Biochemist: The target is pyrroloquinoline quinone biosynthesis protein PqqD from Actinomycetes.

Target sequence: MNTGHRVPRRVLGVRVRRVSGDLVIGIDTDALELTDVARLIYESADGRNRVADIVDIVAAAYDADPAEVSVDVREFLDDLAGRGVVEWAVEEPFR

Starting antibody Fv, with heavy and light chains each numbered sequentially: VH: QVQLVQSGAEVKKPGASVKVSCKASGYTFSLSEINWMRQAPGQGLEWMGWILVFDGKTTYADKFQGRVTFTLDTSISTAYMELSRLRSDDTAVYYCARARLIGVNAPPLLDIWGQGTLVTVSS VL: DVVMTQSPLSLPVTLGQPASISCRSSQSLLQEISKTRLHWYLQKPGQSPQLLIYLVSNRASGVPDRFSGSGSGTDFTLKISRVEAEDVGVYYCMQILEEPYTFGQGTKLEIK

In silico complex, binder last:
Amino acid sequence: MNTGHRVPRRVLGVRVRRVSGDLVIGIDTDALELTDVARLIYESADGRNRVADIVDIVAAAYDADPAEVSVDVREFLDDLAGRGVVEWAVEEPFR
Amino acid sequence: QVQLVQSGAEVKKPGASVKVSCKASGYTFSLSEINWMRQAPGQGLEWMGWILVFDGKTTYADKFQGRVTFTLDTSISTAYMELSRLRSDDTAVYYCARARLIGVNAPPLLDIWGQGTLVTVSS
Amino acid sequence: DVVMTQSPLSLPVTLGQPASISCRSSQSLLQEISKTRLHWYLQKPGQSPQLLIYLVSNRASGVPDRFSGSGSGTDFTLKISRVEAEDVGVYYCMQILEEPYTFGQGTKLEIK
Repeated sequence: MNTGHRVPRRVLGVRVRRVSGDLVIGIDTDALELTDVARLIYESADGRNRVADIVDIVAAAYDADPAEVSVDVREFLDDLAGRGVVEWAVEEPFR
Repeated sequence: QVQLVQSGAEVKKPGASVKVSCKASGYTFSLSEINWMRQAPGQGLEWMGWILVFDGKTTYADKFQGRVTFTLDTSISTAYMELSRLRSDDTAVYYCARARLIGVNAPPLLDIWGQGTLVTVSS
Repeated sequence: DVVMTQSPLSLPVTLGQPASISCRSSQSLLQEISKTRLHWYLQKPGQSPQLLIYLVSNRASGVPDRFSGSGSGTDFTLKISRVEAEDVGVYYCMQILEEPYTFGQGTKLEIK
């Protein structure tokens, strides 16, 4: 699967608040709290960054090996997508 | 398999030091925090502090400040806890536990624990 | 330091009956809009602790739905709707609002 080229985007209409440097994301009657690395990943899902770009951002910020963090970043983005707070942009053919 | 595997039991005399290892596998070590706890025989759990793997920043509970040191060897995904000037009331099972930095949790959850290391301090 | 006080410390229960464990903190664990920072752990005989309930009421992965947590402020409760033999062990509440993080004394659940 060509996962490094997918482009995640924060879902519009999701209620997001910042509390003491953390993000609190409201979903119906539940709330998700995102701190540190999780917050950085969510904030980096801007509809322009590919998954590979987000991996590089996280690796640089935490002085980590991109190959090691790639699995964790992909799994977390998939979890956020399954929760309805991130969505995948439609893949487009090159040129 | 995600796991933390600790070094074996140790017997020490008062005044000595002990160094317990905690080897991580199955996950990204650098994107985690390692917490250390202990449990005296027949007693409850006591938090000793944490170390943040990516930059080595530590926090020690005041009770242990000056006697405990947390260190890392990231090349082998291993955390260490060293406790010095041991006393008989330091006899306990020592645990490491991880908290992931990636996840929907606030604050970090201690979701995986090592098997524990019995340290016995006797004269 | 935040002191966590559990009751009862010993809890003999008949198989199939409900059980309830209380945990009280010496100060409120409530934060502004963030979730209350209290977790429950189970230490089965001869094992290391395992996460049972996080942030008052959320079950950890693989935890049966007969376990539930509730409470707010300074008063928290863990309930088991029908006790099974595998539920034997010592239950700890833990606060992670402020350092040092602290545990309750533990509640030993036994089958009578």

Structural biologist: Every structure here is computed, and every effect comes from comparing predictions rather than measurements.

Biochemist: Does histidine in place of heavy Phe54 strengthen binding?

Structural biologist: Yes, predicted binding strengthens, and this becomes the parent for the next step. Both rings rest against target Tyr62 from CDR-H2, so the contacts don't explain why the smaller, more polar one is preferred.

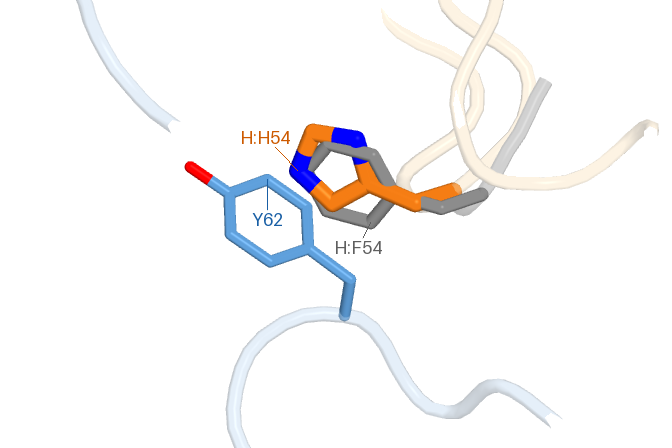
Histidine (orange) in place of heavy Phe54 (gray), with target Tyr62 (blue). Dashes in these pictures mark polar contacts in a single prediction; only those that persist from model to model count as bonds in the text.

Biochemist: Characterise the effect of asparagine in place of heavy Leu101, tryptophan in place of heavy Asn105 and isoleucine in place of light Lys35.

Structural biologist: Very unfavourable: predicted binding suffers badly, and the antibody cannot be placed reliably. In the parent, heavy Leu101 touches target Val37, heavy Asn105 pairs backbones with target Glu33, and light Lys35 forms a salt bridge with target Asp30. Any of the substitutions could be responsible.

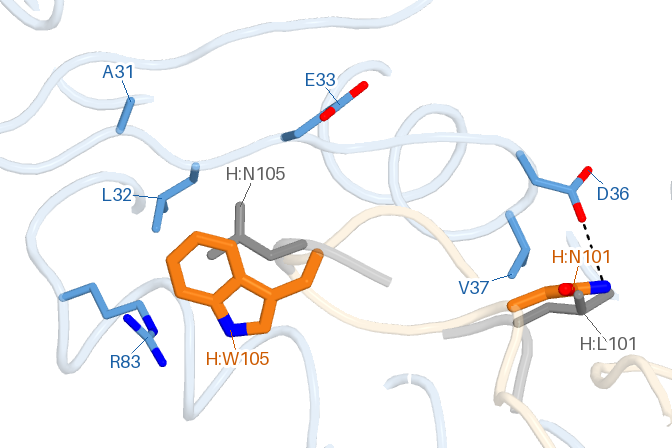
Tryptophan in place of heavy Asn105 and asparagine in place of heavy Leu101, with target Glu33, Asp36 and Val37.

Biochemist: Is valine in place of heavy Leu101 something I'd regret ordering?

Structural biologist: Probably; modelled binding gets worse. This CDR-H3 residue still meets target Val37, but neighbouring heavy Ile102 loses its contact with target Asp72. The shorter, beta-branched side chain may shift the loop.

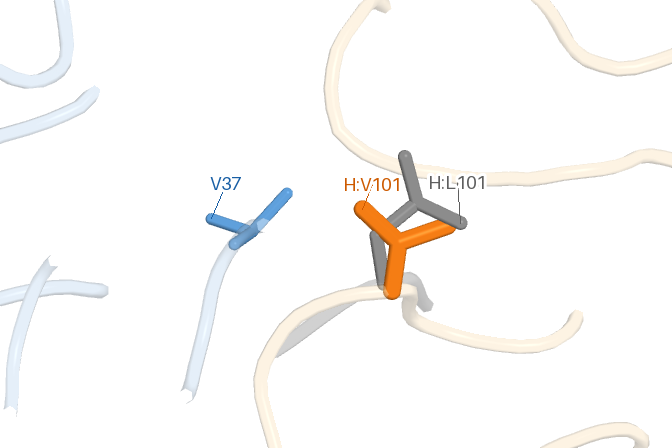
Valine in place of heavy Leu101, with target Val37.

Biochemist: Is the variant with tyrosine in place of heavy Thr28 a stronger binder?

Structural biologist: No, it's predicted to be weaker. The CDR-H1 threonine hydrogen-bonds to target Asp72 and the backbone of target Glu68. Tyrosine instead lies against target Ala64, Glu68 and Val69, which apparently doesn't repay the lost bonds on this acidic helix.

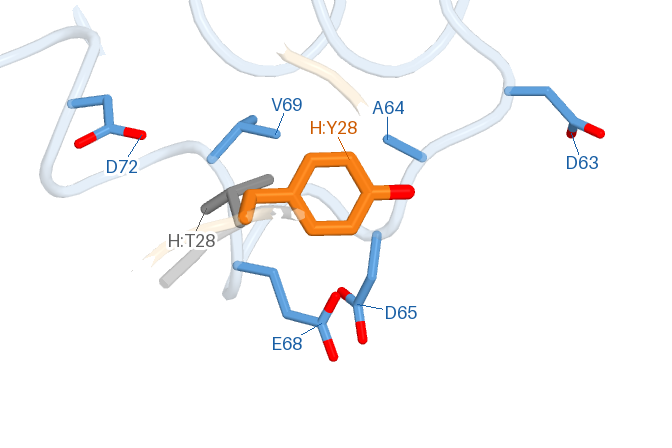
Tyrosine in place of heavy Thr28, with target Ala64, Glu68, Val69 and Asp72.

Biochemist: With glycine in place of heavy Ser30, leucine in place of heavy Arg100 and glutamate in place of light Arg37, is the variant stronger than the parent?

Structural biologist: No, far weaker in the prediction, with no dependable binding geometry. Heavy Ser30 only grazes the target in the parent, but heavy Arg100 and light Arg37 form salt bridges with target Asp72 and Glu33, respectively. Removing both positive charges and adding a negative one plausibly suits this acidic surface poorly, though no substitution is isolated.

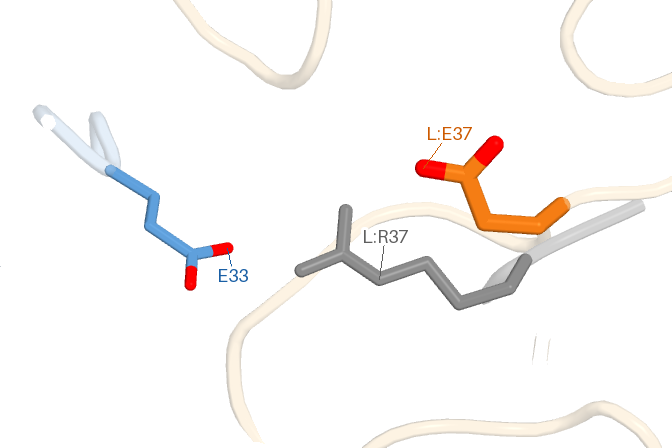
Glutamate in place of light Arg37, with target Glu33.

Biochemist: Weaker or stronger: tyrosine in place of heavy Leu31, phenylalanine in place of heavy Val104 and glutamate in place of light Ser34?

Structural biologist: Much weaker, as computed, and no trustworthy complex emerges. In the parent, heavy Leu31 sits against target Tyr62 and Val69, heavy Val104 against target Leu32, Leu34, Phe76 and Arg83, and light Ser34 hydrogen-bonds to target Glu33. Crowding by the rings or repulsion between the glutamates could contribute.

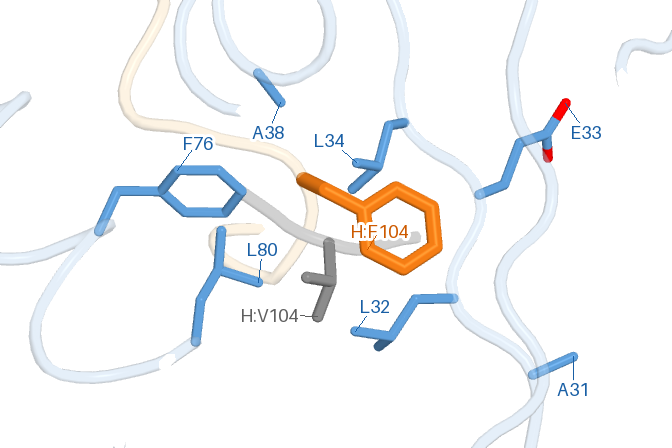
Phenylalanine in place of heavy Val104, with target Leu32, Leu34 and Phe76.

Biochemist: Does tyrosine in place of heavy Gly103 strengthen binding?

Structural biologist: No, predicted binding stays about the same, so the parent stands. The CDR-H3 glycine only brushes target Glu33, Ala38 and Phe76. Tyrosine finds room and hydrogen-bonds to target Thr35, but that bond may merely replace one to water.

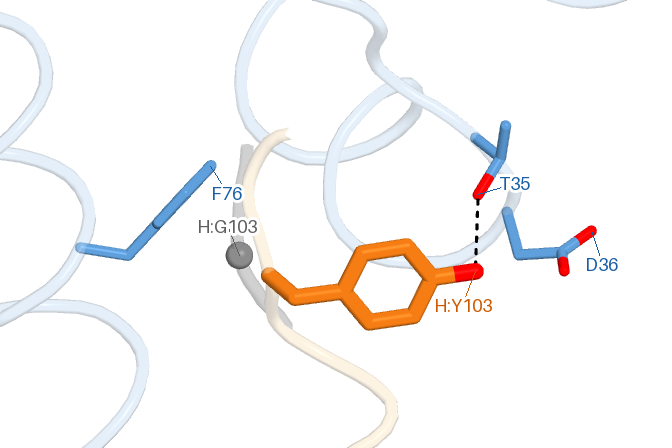
Tyrosine in place of heavy Gly103, with target Thr35, Asp36 and Phe76.

Biochemist: Characterise the effect of glycine in place of light Ser34.

Structural biologist: Neutral: modelled binding is essentially unaltered, and serine stays. Glycine gives up this CDR-L1 residue's hydrogen bond to target Glu33 and makes no lasting contact, suggesting the bond contributes little.

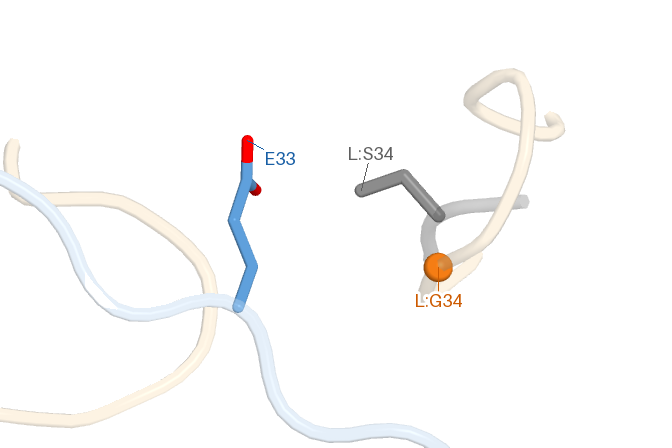
Glycine in place of light Ser34, with target Glu33.

Biochemist: Would I regret ordering tryptophan in place of heavy Ile102?

Structural biologist: Probably; binding is expected to worsen. Isoleucine fits against target Val37, Ile41, Asp72 and Phe76, spanning two helices. Tryptophan trades target Ile41 for Glu75, and heavy Arg100 loses its salt bridge to target Asp72. The indole may be too broad to sit as deeply.

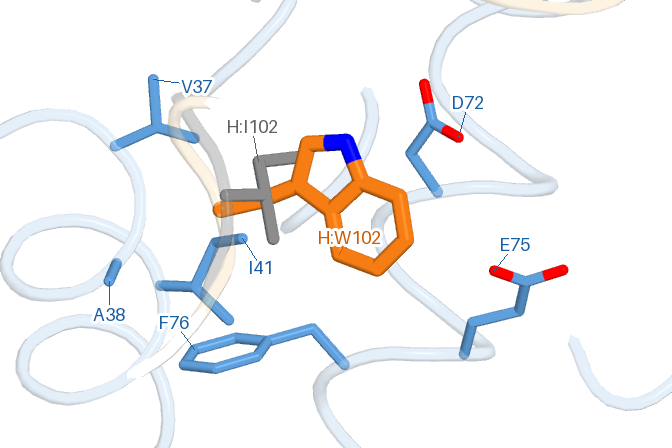
Tryptophan in place of heavy Ile102, with target Val37, Ile41, Asp72, Glu75 and Phe76.

Biochemist: Do isoleucine in place of heavy Leu31, phenylalanine in place of heavy Gly103 and glycine in place of heavy Asn105 make a stronger binder?

Structural biologist: No, it's predicted to bind about as well, and none is kept. Heavy Ile31 retains target Tyr62 and Val69 and adds Val37, while heavy Phe103 hardly engages. Heavy Gly105 preserves the backbone pairing with target Glu33, which needs no side chain. Heavy Arg100's salt bridge disappears, so gains and losses may cancel.

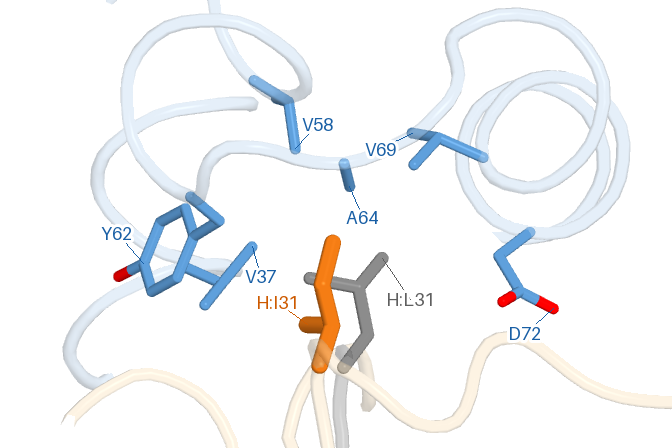
Isoleucine in place of heavy Leu31, with target Val37, Tyr62 and Val69.

Biochemist: Is the variant with lysine in place of heavy Ser30 stronger than the parent?

Structural biologist: Yes, stronger by prediction, and it becomes the parent. Serine only skims target Tyr62 and Ala64. Lysine reaches from CDR-H1 to form a salt bridge with target Asp63, hydrogen-bond to its backbone and lie against target Ala64. Both its length and its charge seem to suit this loop.

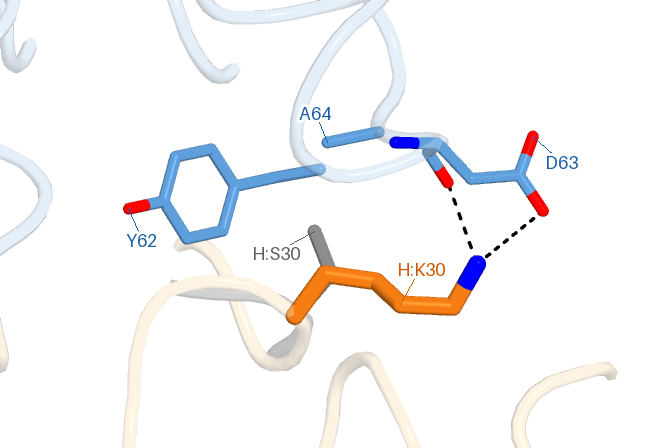
Lysine in place of heavy Ser30, with target Tyr62, Asp63 and Ala64.

Biochemist: Weaker or stronger: the binder with lysine in place of heavy Leu52?

Structural biologist: Stronger, as modelled, and it is carried forward. Leucine in CDR-H2 has no consistent partner, whereas lysine forms a salt bridge with target Asp36. Among other shifts, heavy Leu101 moves from target Val37 to Asp36, and light Ser34 releases target Glu33. The new charge pair probably supplies the gain.

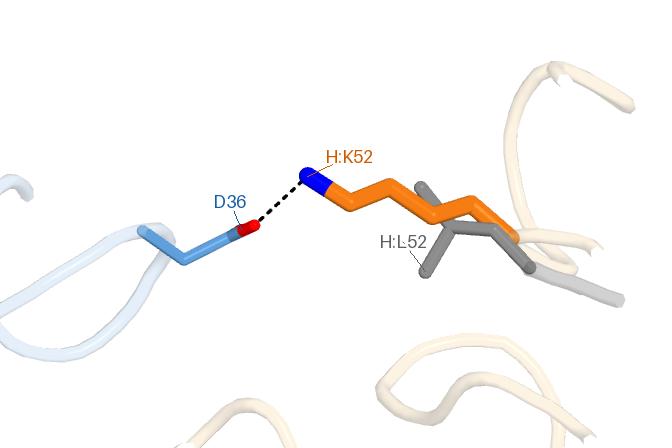
Lysine in place of heavy Leu52, with target Asp36.

Biochemist: Does asparagine in place of light Lys35 strengthen binding?

Structural biologist: No, computed binding stays about level, so the parent is unchanged. Asparagine loses the salt bridge to target Asp30, keeps the backbone-mediated bonds with target Ala31 and Glu33, and adds a hydrogen bond to the latter. Light Ser34 also regains its bond to that glutamate. It looks like an even exchange.

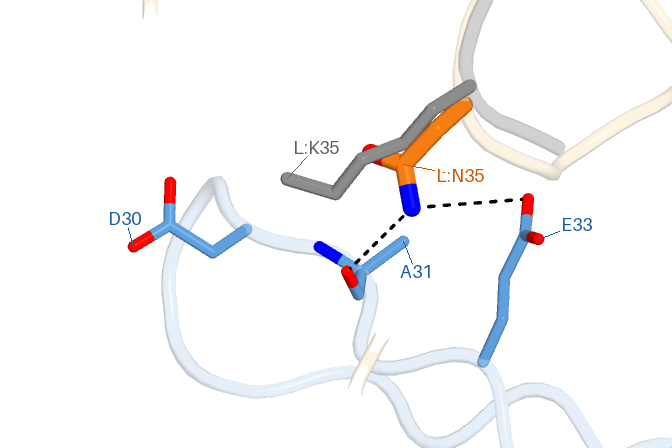
Asparagine in place of light Lys35, with target Asp30, Ala31 and Glu33.

Biochemist: Characterise the effect of leucine in place of heavy His54, aspartate in place of heavy Leu101 and alanine in place of light Ile33.

Structural biologist: Strongly unfavourable: predicted binding falls sharply. Heavy Leu54 still meets target Tyr62. Heavy Asp101 loses leucine's contact with target Asp36, and heavy Lys52 loses its salt bridge there, perhaps because the aspartates repel. Light Ala33 keeps target Val24 but no longer reaches Arg17 or Val19 on the neighbouring strand. The blame can't be apportioned.

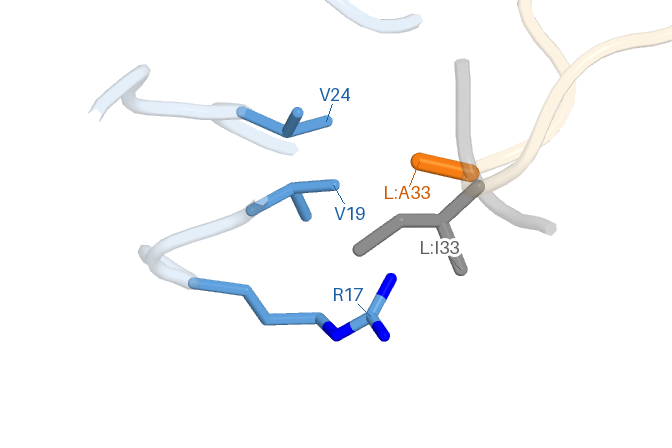
Alanine in place of light Ile33, with target Arg17, Val19 and Val24.

Biochemist: Would I regret ordering leucine in place of heavy Lys30, isoleucine in place of heavy Val104 and lysine in place of light Arg37?

Structural biologist: Probably; predicted binding gets worse. Heavy Ile104 keeps valine's contacts, and light Lys37 keeps the salt bridge to target Glu33. Heavy Leu30, however, loses target Asp63, and light Lys35 loses hydrogen bonds to target Ala31 and Glu33. Those polar losses are plausible causes, though this step doesn't separate them.

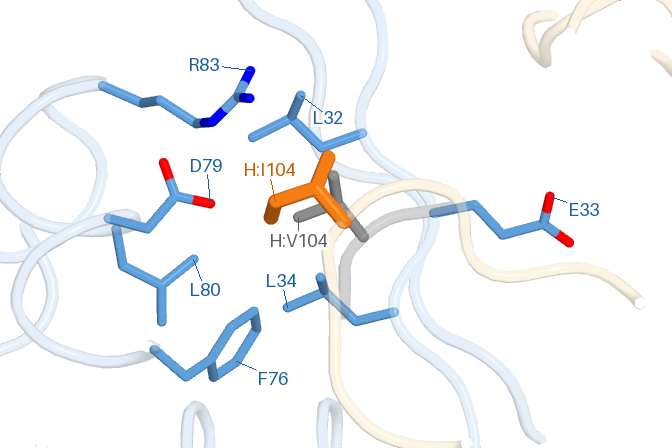
Isoleucine in place of heavy Val104, with target Leu32, Phe76 and Arg83.

Biochemist: Is the variant with glycine in place of heavy Pro108, asparagine in place of light Lys35 and histidine in place of light Arg37 a stronger binder?

Structural biologist: Yes, it's predicted to be stronger, and all three are kept. Light Asn35 and His37 give up salt bridges to target Asp30 and Glu33, respectively, and both hydrogen-bond to and rest against that glutamate. Heavy position 108 has no stable target contact either way, though glycine might relax CDR-H3. Asparagine alone is neutral, so the gain presumably needs at least one of the others.

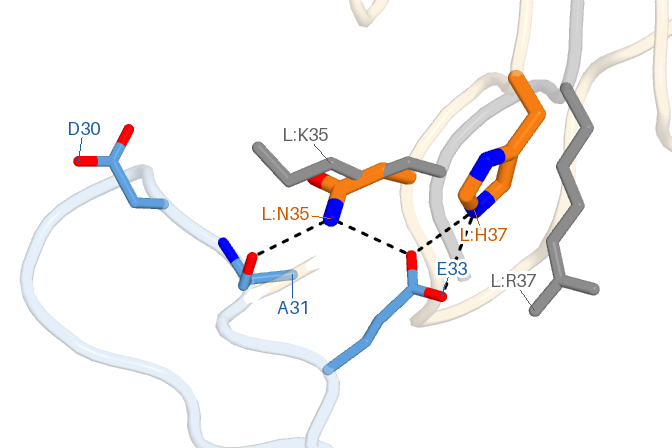
Asparagine in place of light Lys35 and histidine in place of light Arg37, with target Asp30, Ala31 and Glu33.

Biochemist: Is the variant with asparagine in place of heavy Leu31 stronger than the parent?

Structural biologist: No, far weaker in the prediction. Leucine's packing against target Tyr62, Val69 and Asp72 gives way to a hydrogen bond with the tyrosine, and heavy Lys30 loses its salt bridge to target Asp63. The side chains are similar in size, so this patch seems to need a nonpolar one.

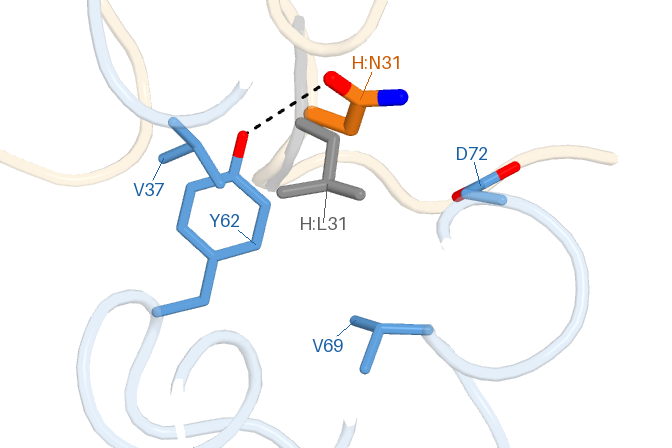
Asparagine in place of heavy Leu31, with target Tyr62, Val69 and Asp72.

Biochemist: Which design is best overall?

Structural biologist: The one carrying heavy Lys30, Lys52, His54 and Gly108 with light Asn35 and His37. It is predicted to bind far better than the start, with a confidently modelled interface.

Its sequence: VH: QVQLVQSGAEVKKPGASVKVSCKASGYTFKLSEINWMRQAPGQGLEWMGWIKVHDGKTTYADKFQGRVTFTLDTSISTAYMELSRLRSDDTAVYYCARARLIGVNAPGLLDIWGQGTLVTVSS VL: DVVMTQSPLSLPVTLGQPASISCRSSQSLLQEISNTHLHWYLQKPGQSPQLLIYLVSNRASGVPDRFSGSGSGTDFTLKISRVEAEDVGVYYCMQILEEPYTFGQGTKLEIK

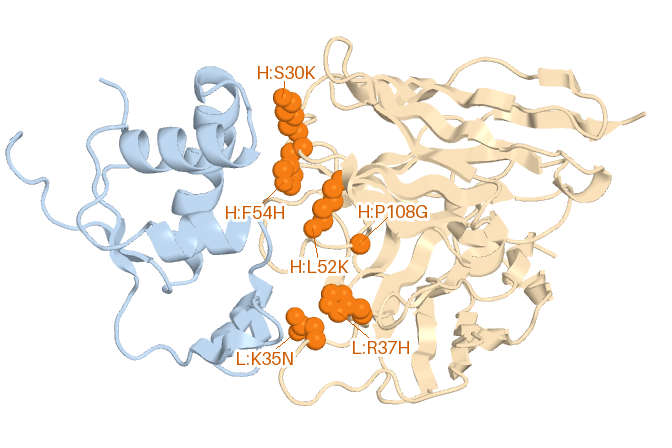
The whole final complex, with the target pale blue, the binder pale orange and side chains that differ from the start as orange spheres.

Biochemist: What does this target want from a binder?

Structural biologist: The predictions favour aliphatic side chains on its nonpolar patches: heavy Leu31 on target Tyr62 and Val69, and heavy Ile102 on target Val37, Ile41 and Phe76, with leucine preferred over valine at heavy 101. Heavy Val104 on target Leu32 and Phe76, and light Ile33 on target Arg17 and Val19, may matter too, but that evidence comes from combined substitutions.

Around those patches, they favour lysines at heavy 30 and 52 for target Asp63 and Asp36, heavy Thr28 bonding to target Asp72, and heavy His54 against target Tyr62. Target Glu33 pairs with the backbone of heavy Asn105 and takes hydrogen bonds from light Asn35 and His37, apparently without needing a salt bridge.

They argue against large aromatics at heavy 28 or 102, a polar amide at heavy 31 and, less certainly, acidic side chains near target Glu33 or Asp36.